Side-chain swaps in a nanobody against a MoaD/ThiS family protein

The nanobody covers a patch where an exposed strand edge runs beside helices on its target, a MoaD/ThiS family protein from unclassified Candidatus Bathyarchaeota. Hydrophobic side chains lie between strand and helices, with charged ones around the rim.

Target sequence: MKTINVKVKFIGIFKGALGGGEASIKLKEESPLRELIRELAKLSPRLGHMLIDPELGDPRPNAVILVNGMEITILNGLDTRMRNGDEVVLIPVTHGG

Starting nanobody: EVQLVESGGGLVQPGRSLTLSCAASGFSVSDYSMGWYRQAPGKQRELVAAIFREIIFNADSVKGRFTISRDNAKNSIYLQMNSLRPEDTALYYCAAYDPDYTGRMYWGQGTQVTVSS

In silico complex, binder last:
């Protein structure tokens, strides 16, 4: 079973919640993005609460998600399969005031 | 009873290295999100590095210089700190987070790291 490495970058309030940064994640080859997000949300309580809507269990109400610069809505959504060297960017959704 | 005991802090010159250790009891470090936080005088406590399963996080300020690791057999985590700078001076805390059940954060007592000439 081969593993892949994926890099995650945090923008805005997600970056603030962690004190900056990016995470390096090892996954089974062809893991869906959904699995990456679920595991990432467990890294800290603050990130988990910001990223995952507790009623929906879904990151998309709170985050725009890019894979290699492309928004997942033009890919396979949360079923997008991860490949070695992929870069995921998490951008907070801002509601109009 | 969950306990976390840090060790390895000290006074070192800039550019030198230290290794921090955190021995855990009352839970398995493989089941929790484990992390190193630091707090400098007058500053808020900040996450420096974390490890959960195959996820490793490093704060931008320590990227490339600090490495978190886990030893399941010793039920411990470590922070290898290389190329230390005066701004790394802080009280370093081991922390554990149970993301699946309690949602609680557990903290050690802290170990002081001082980087100065």
């Amino acid at each position: 079973m081969k593993t892949i490495n994926v890099k995650v970058k945090f923008i805005g309030i997600f970056k603030g919640a962690l004190g900056g940064g990016e995470a390096s994640i090892k996954l089974k080859e062809e893991s869906p993005l959904r699995e990456l997000i679920r595991e990432l949300a467990k890294l800290s309580p603050r990130l988990g609460h910001m990223l995952i809507d507790p009623e929906l269990g879904d990151p998309r109400p709170n985050a725009v998600i890019l894979v290699n610069g492309m928004e997942i809505t033009i890919l396979n959504g949360l079923d997008t399969r991860m490949r070695n060297g992929d870069e995921v960017v998490l951008i907070p959704v801002t509601h109009g005031g | 009873e969950v306990q976390l005991v840090e060790s390895g802090g000290g006074l070192v010159q800039p550019g030198r290295s230290l290794t921090l250790s955190c021995a855990a009891s009352g839970f398995s470090v493989s089941d929790y999100s484990m992390g190193w936080y630091r707090q400098a005088p007058g500053k808020q406590r900040e996450l420096v590095a974390a490890i959960f399963r195959e996820i490793i996080f490093n704060a931008d300020s320590v990227k490339g210089r600090f490495t978190i690791s886990r030893d399941n057999a010793k039920n411990s985590i470590y922070l290898q700190m290389n190329s230390l700078r005066p701004e790394d001076t802080a009280l370093y805390y081991c922390a554990a987070y149970d993301p699946d059940y309690t949602g609680r954060m557990y903290w050690g007592q802290g170990t002081q790291v001082t980087v100065s000439s």

Residues are numbered sequentially along each chain, not by an antibody scheme. The binder's CDR2 follows the target strand from G21 to K26 and reaches the helix bearing E39, K42 and L43, while CDR3 lies near target K42 and P45. Every structure and binding effect here comes from a computational prediction, and none is measured. Each mutant is made from, and compared with, the parent sequence, meaning the best design so far.

1. I56Y in CDR2 and Y101E in CDR3 together give a better predicted binder. Binder residue 56 keeps its backbone hydrogen bond to target S24, and residue 101 has no lasting contact as either tyrosine or glutamate. The contacts do not explain the gain, and neither swap can be credited alone. Both enter the parent sequence.

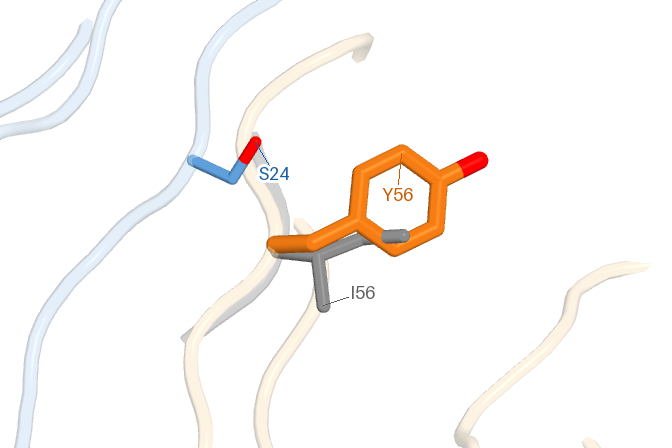
I56Y beside target S24, with the old side chain in gray, the new one in orange and the target in blue. These views use one predicted model apiece and draw its polar contacts as dashes; only those that persist from model to model count as bonds in the text.

2. M105Y in CDR3 is predicted to strengthen binding. Methionine and tyrosine both rest against target P45, but a flat aromatic face often fits a proline ring well, which may give tyrosine the edge over the flexible methionine. The swap is carried forward.

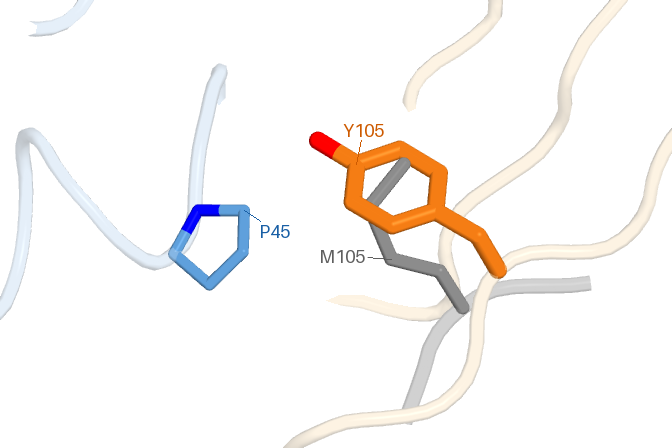
M105Y beside target P45.

3. With F57Q in CDR2 and P99W in CDR3, predicted binding is greatly reduced. In the parent, F57 nestles among target F10, L18, L43 and the stretch from G20 to A23, while P99 touches target K42. The mutant cannot be placed reliably, so its contacts are unknown. A polar amide probably suits the hydrophobic pocket poorly, though the bulky tryptophan may contribute. Neither swap is kept.

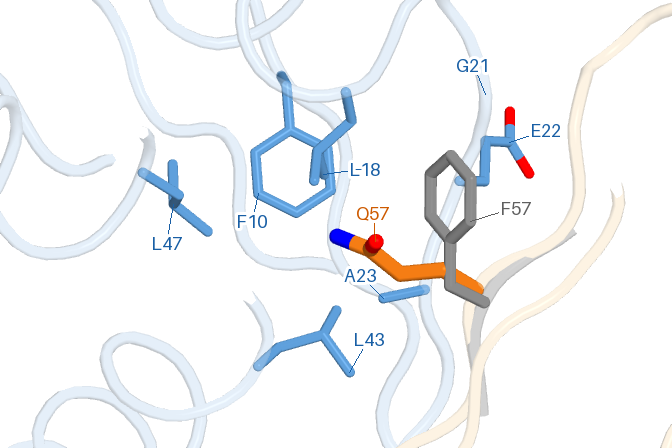
F57Q, overlaid on the parent's pose, with target F10, L18 and L43.

4. The CDR2 pair F52Y and Y56E is predicted to bind much worse. Binder residue 52 shifts from target K42 and L43 to E39 and K42, and E56 only grazes the strand, losing the backbone bond to target S24. Binder N58 also loses its backbone bond to target E22, suggesting that the strand pairing loosens. The parent sequence stays.

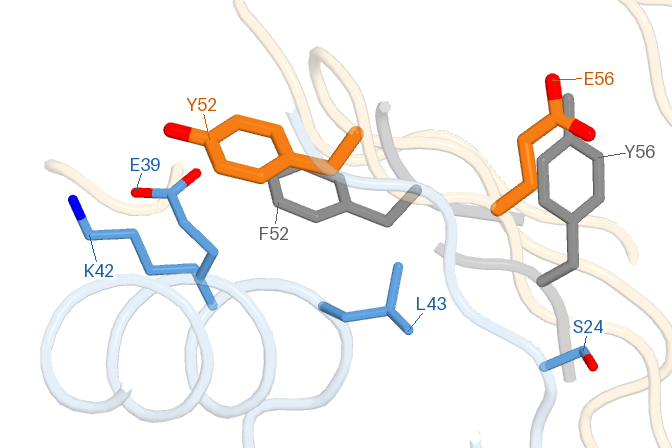
F52Y and Y56E with target S24, E39, K42 and L43.

5. F57L is predicted to weaken binding sharply. Leucine still reaches target L18, A23 and L43, but no longer F10 or G20 to E22, and the backbone bond from binder N58 to target E22 disappears. This single swap suggests that hydrophobicity is not enough and that the pocket needs the breadth of the phenyl ring. F57 is retained.

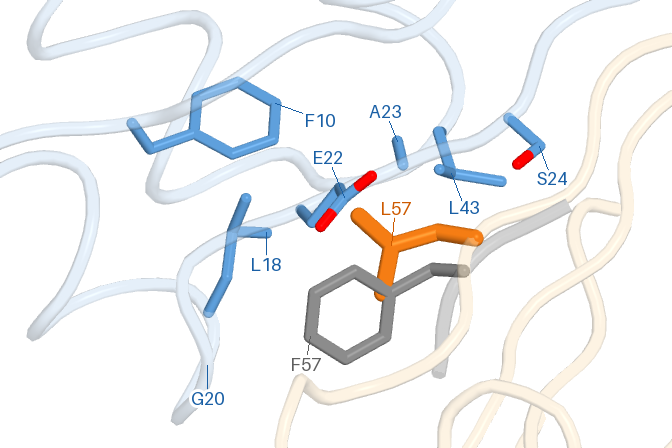
F57L among target F10, L18, A23 and L43.

6. R53Y in CDR2 with Y97I in CDR3 makes a far poorer predicted binder. The parent's R53 forms a salt bridge with target E39, and its Y97 leans on target P45. No dependable binding arrangement emerges for the mutant, which is dropped. Losing the charge pair, the ring against proline, or both could be responsible.

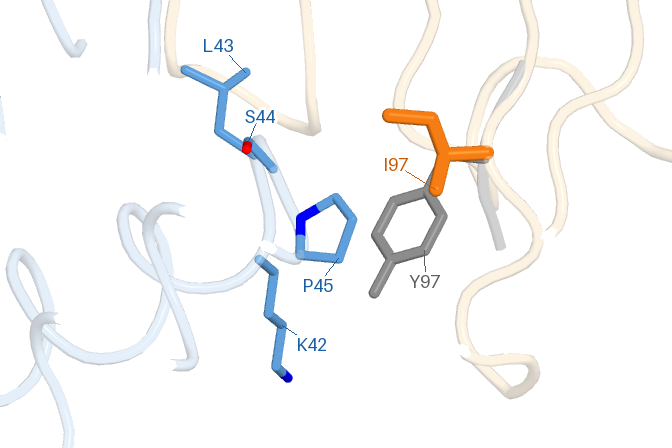
Y97I, overlaid on the parent's pose, near target K42, S44 and P45.

7. S33D in CDR1 and A50V in CDR2 are predicted to diminish binding greatly. Binder S33 touches target L43 and hydrogen-bonds to its backbone, while A50 just brushes the same residue. The mutant's placement is uncertain, but aspartate cannot donate a hydrogen bond as serine does, and valine may crowd the space. Both small residues stay.

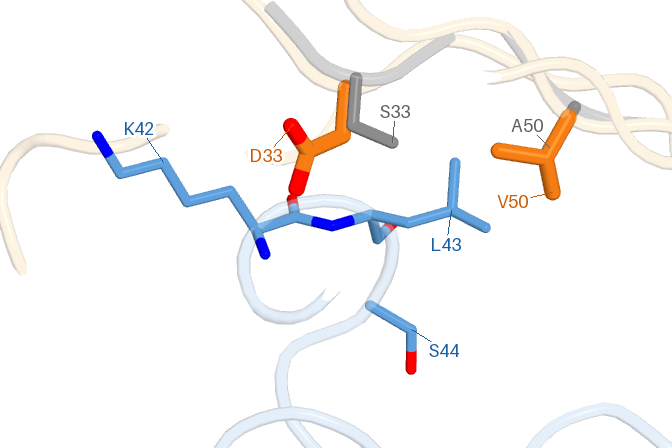
S33D and A50V, overlaid on the parent's pose, near target K42, L43 and S44.

8. The mutant carrying Y56V and F57W is predicted to bind far worse and is set aside. The parent's Y56 pairs with target S24 and its F57 fills the adjacent pocket, whereas the mutant has no trustworthy position. Valine generally suits a strand, so an oversized tryptophan is a plausible cause, although the swaps are not tested separately.

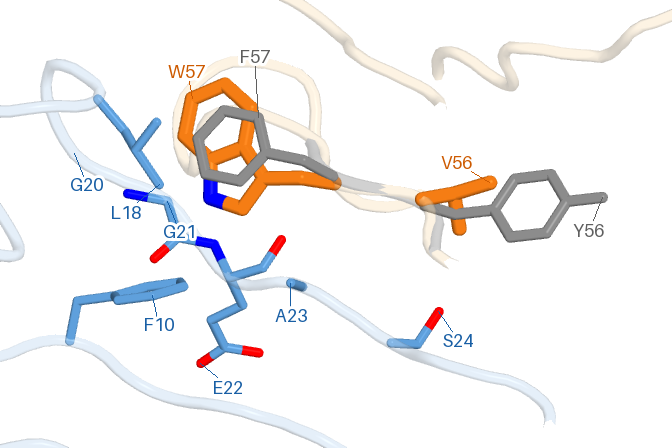
Y56V and F57W, overlaid on the parent's pose, with target F10, L18 and S24.

9. With E54D and Y56M in CDR2, predicted binding is much reduced. Binder D54 preserves the backbone bond and packing with target K26, and M56 preserves the backbone bond to target S24. The binder's framework residues D60 and K63 even gain contacts, with target G21 and E22 respectively. These contacts leave the loss unexplained, and the parent sequence stands.

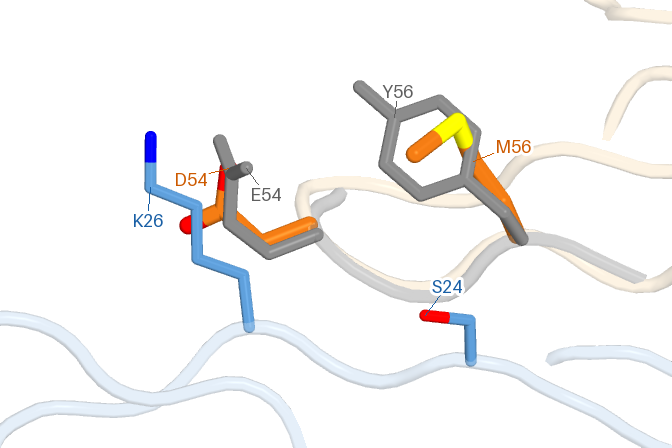
E54D and Y56M beside target S24 and K26.

10. F52E with R53N is predicted to weaken binding severely. In the parent, F52 covers target K42 and L43, and R53 pairs with target E39. The mutant is not docked with any certainty. It trades a ring and a positive charge for an acid and an amide, which could both uncover target L43 and repel E39. Neither swap is adopted.

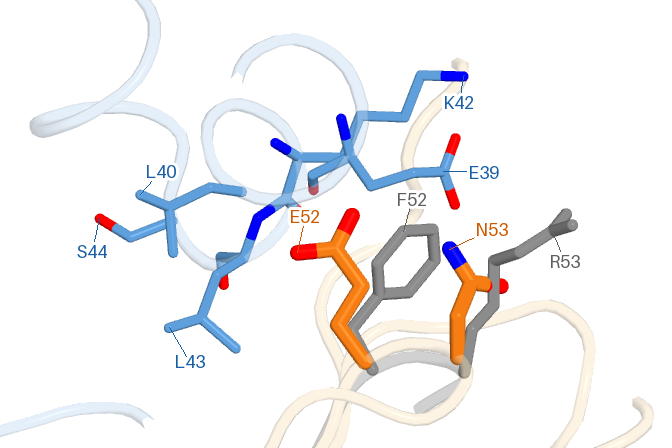
F52E and R53N, overlaid on the parent's pose, with target E39, K42 and L43.

11. F57I and N58Y yield a much poorer predicted binder, which is discarded. They replace the ring in the pocket and the CDR2 neighbour whose backbone bonds to target E22, and the resulting complex is too uncertain to read. Isoleucine may underfill the pocket, as leucine seems to, while the effect of N58Y remains unknown.

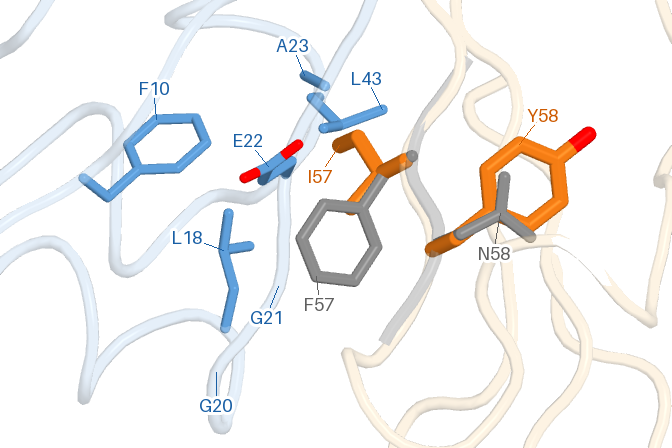
F57I and N58Y, overlaid on the parent's pose, with target F10, L18, E22 and L43.

12. Y56M combined with F57K is predicted to bind much worse. No reliable structure shows what becomes of the bond to target S24 or the pocket contacts. Placing lysine's charge among target F10, L18 and L43 would probably be costly, but Y56M also appears in mutant 9 and may share the blame. The parent sequence is unchanged.

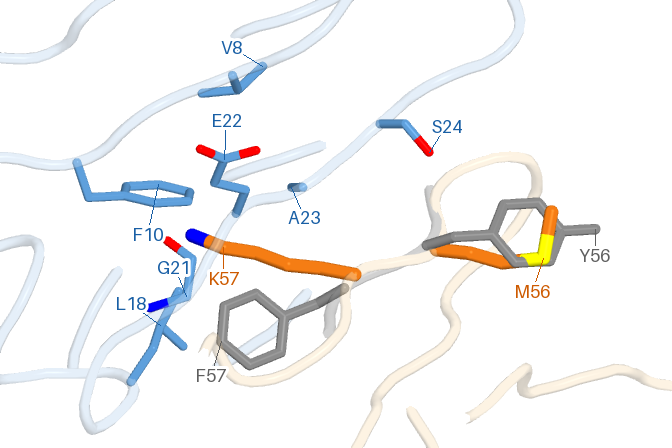
Y56M and F57K, overlaid on the parent's pose, with target F10, L18 and S24.

13. Y56E alone is predicted to diminish binding sharply. The backbone bond to target S24 survives, yet binder N58 loses its bond to target E22 and binder F57 loses touch with target G21, as in mutant 4. A new contact between binder D60 and target G20 does not compensate. Glutamate favors strands less than tyrosine does, so it may unsettle the pairing: a side chain can matter even where the backbone makes the contact. Y56 stays.

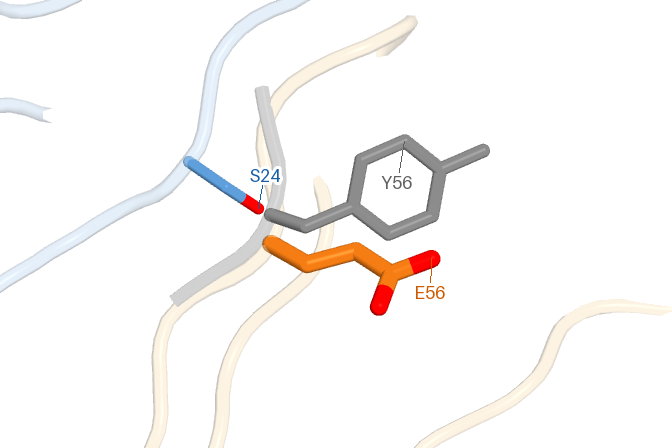
Y56E beside target S24.

14. With Y97E, predicted binding is greatly reduced. Glutamate still touches target P45, but binder Y105 loses that proline and binder F57 loses target A23. The ring at 97 may therefore help hold CDR3 around the proline in a way that a flexible, charged side chain cannot. Y97 is retained.

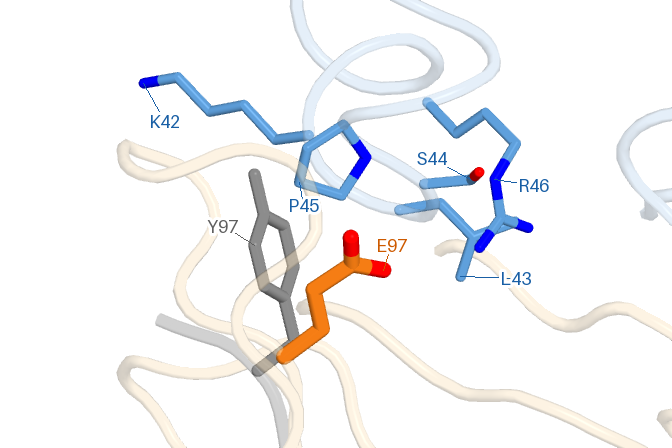
Y97E near target K42, S44, P45 and R46.

15. F52S plus F57I is a far poorer predicted binder and is not kept. Both parent rings touch target L43, with F52 also meeting target K42 and F57 occupying the pocket. The mutant finds no convincing position, plausibly because shrinking both side chains removes much of the hydrophobic interface.

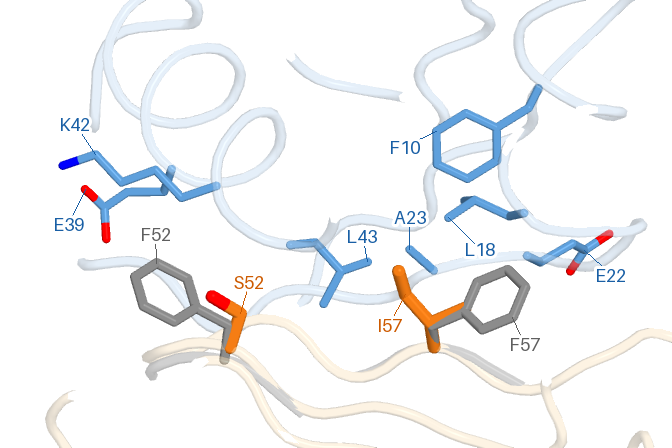
F52S and F57I, overlaid on the parent's pose, with target F10, L18, K42 and L43.

16. I55F and Y56L in CDR2 are predicted to weaken binding greatly. Binder I55 sits between strand and helix, against target I25, E39, L40 and L43, next to Y56 and its bond to target S24. The new contacts cannot be established. Phenylalanine may be too large for that recess, though losing the tyrosine could also matter. The parent sequence stays.

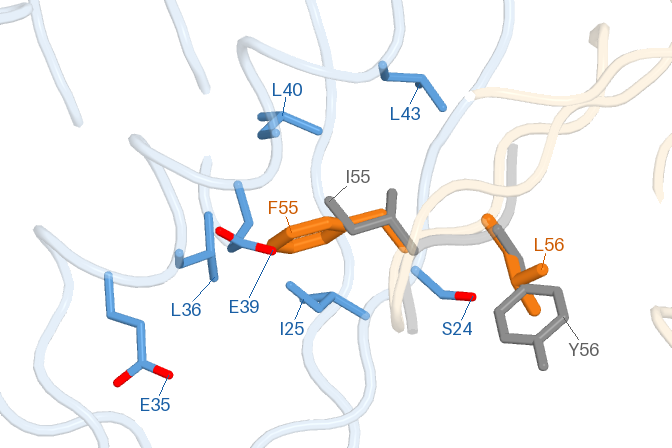
I55F and Y56L, overlaid on the parent's pose, with target S24, I25, L40 and L43.

17. The mutant with Y56N and F57S is predicted to bind far worse and is dropped. Its position on the target is unresolved. Serine would presumably leave the pocket by target F10 and L18 largely empty, and asparagine may support the pairing at target S24 less well than tyrosine.

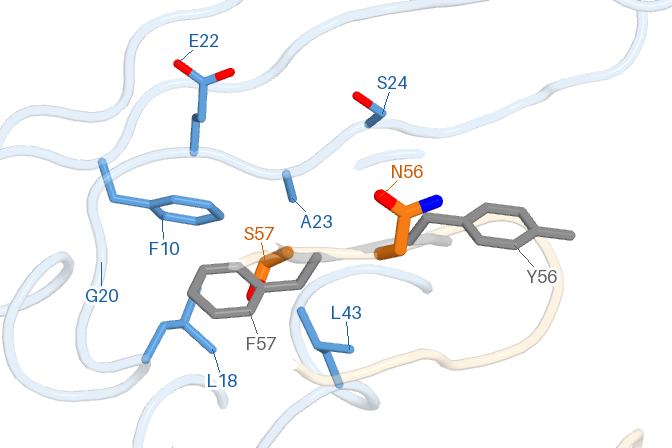
Y56N and F57S with target F10, L18, S24 and L43.

18. R53H and I55V together are predicted to boost binding. Histidine replaces the salt bridge to target E39 with a hydrogen bond and close packing. Valine keeps isoleucine's contacts with target I25, E39, L40 and L43, while binder F57 gives up target G20. The shorter side chains may seat CDR2 more snugly against the helix, but their separate contributions are unknown. Both join the parent sequence.

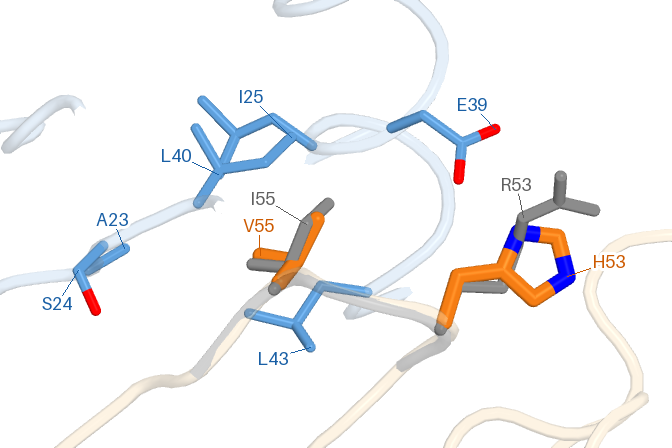
R53H and I55V with target I25, E39, L40 and L43.

19. F52W with P99Y gives a much poorer predicted binder. Tryptophan keeps the contacts with target E39, K42 and L43 and adds a hydrogen bond to E39. Tyrosine keeps target K42, reaches P45 and bonds to the backbone of K42 and S44. Binder S33 no longer rests against target L43, hinting that the added bulk displaces it, but the contacts do not readily explain so large a loss. Neither swap is carried forward.

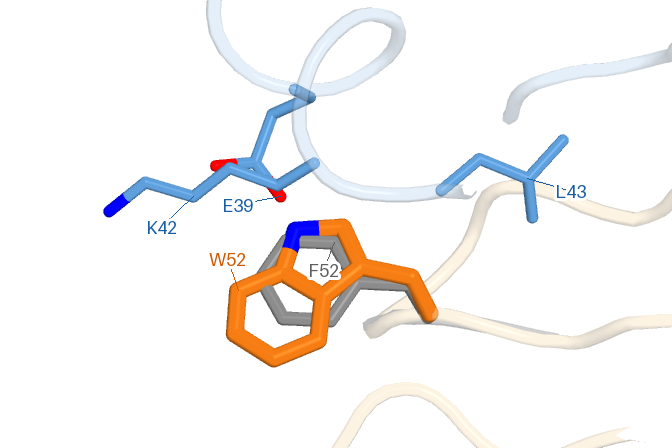
F52W beside target E39, K42 and L43.

The best design of the series is mutant 18, which differs from the start by R53H, I55V, Y101E, M105Y and I56Y. It is a far better predicted binder than the starting nanobody, and its interface is modelled with confidence.

Final nanobody: EVQLVESGGGLVQPGRSLTLSCAASGFSVSDYSMGWYRQAPGKQRELVAAIFHEVYFNADSVKGRFTISRDNAKNSIYLQMNSLRPEDTALYYCAAYDPDETGRYYWGQGTQVTVSS

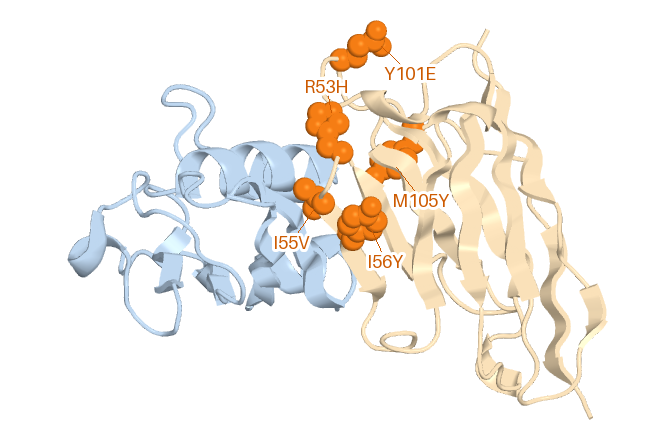
The final complex, with the target in pale blue, the binder in pale orange and the side chains that differ from the start as orange spheres.

For this target, the predictions favor a CDR2 that pairs with the exposed strand, joining the backbones of binder E54, Y56 and N58 to target K26, S24 and E22. Tyrosine is the preferred residue tried at 56. At binder 57 they favor phenylalanine in the pocket lined by target F10, L18 and L43, where even leucine falls well short.

Along the helix, the favored combination is a compact, hydrophobic V55, an H53 that hydrogen-bonds to target E39, and F52 with small S33 and A50 around target L43, although this evidence comes from paired swaps. In CDR3, the predictions favor tyrosines at 97 and 105 against target P45. They argue against glutamate at binder 56 or 97 and, less directly, against polar or oversized residues at 52 and 57. Extra contacts alone do not guarantee better predicted binding.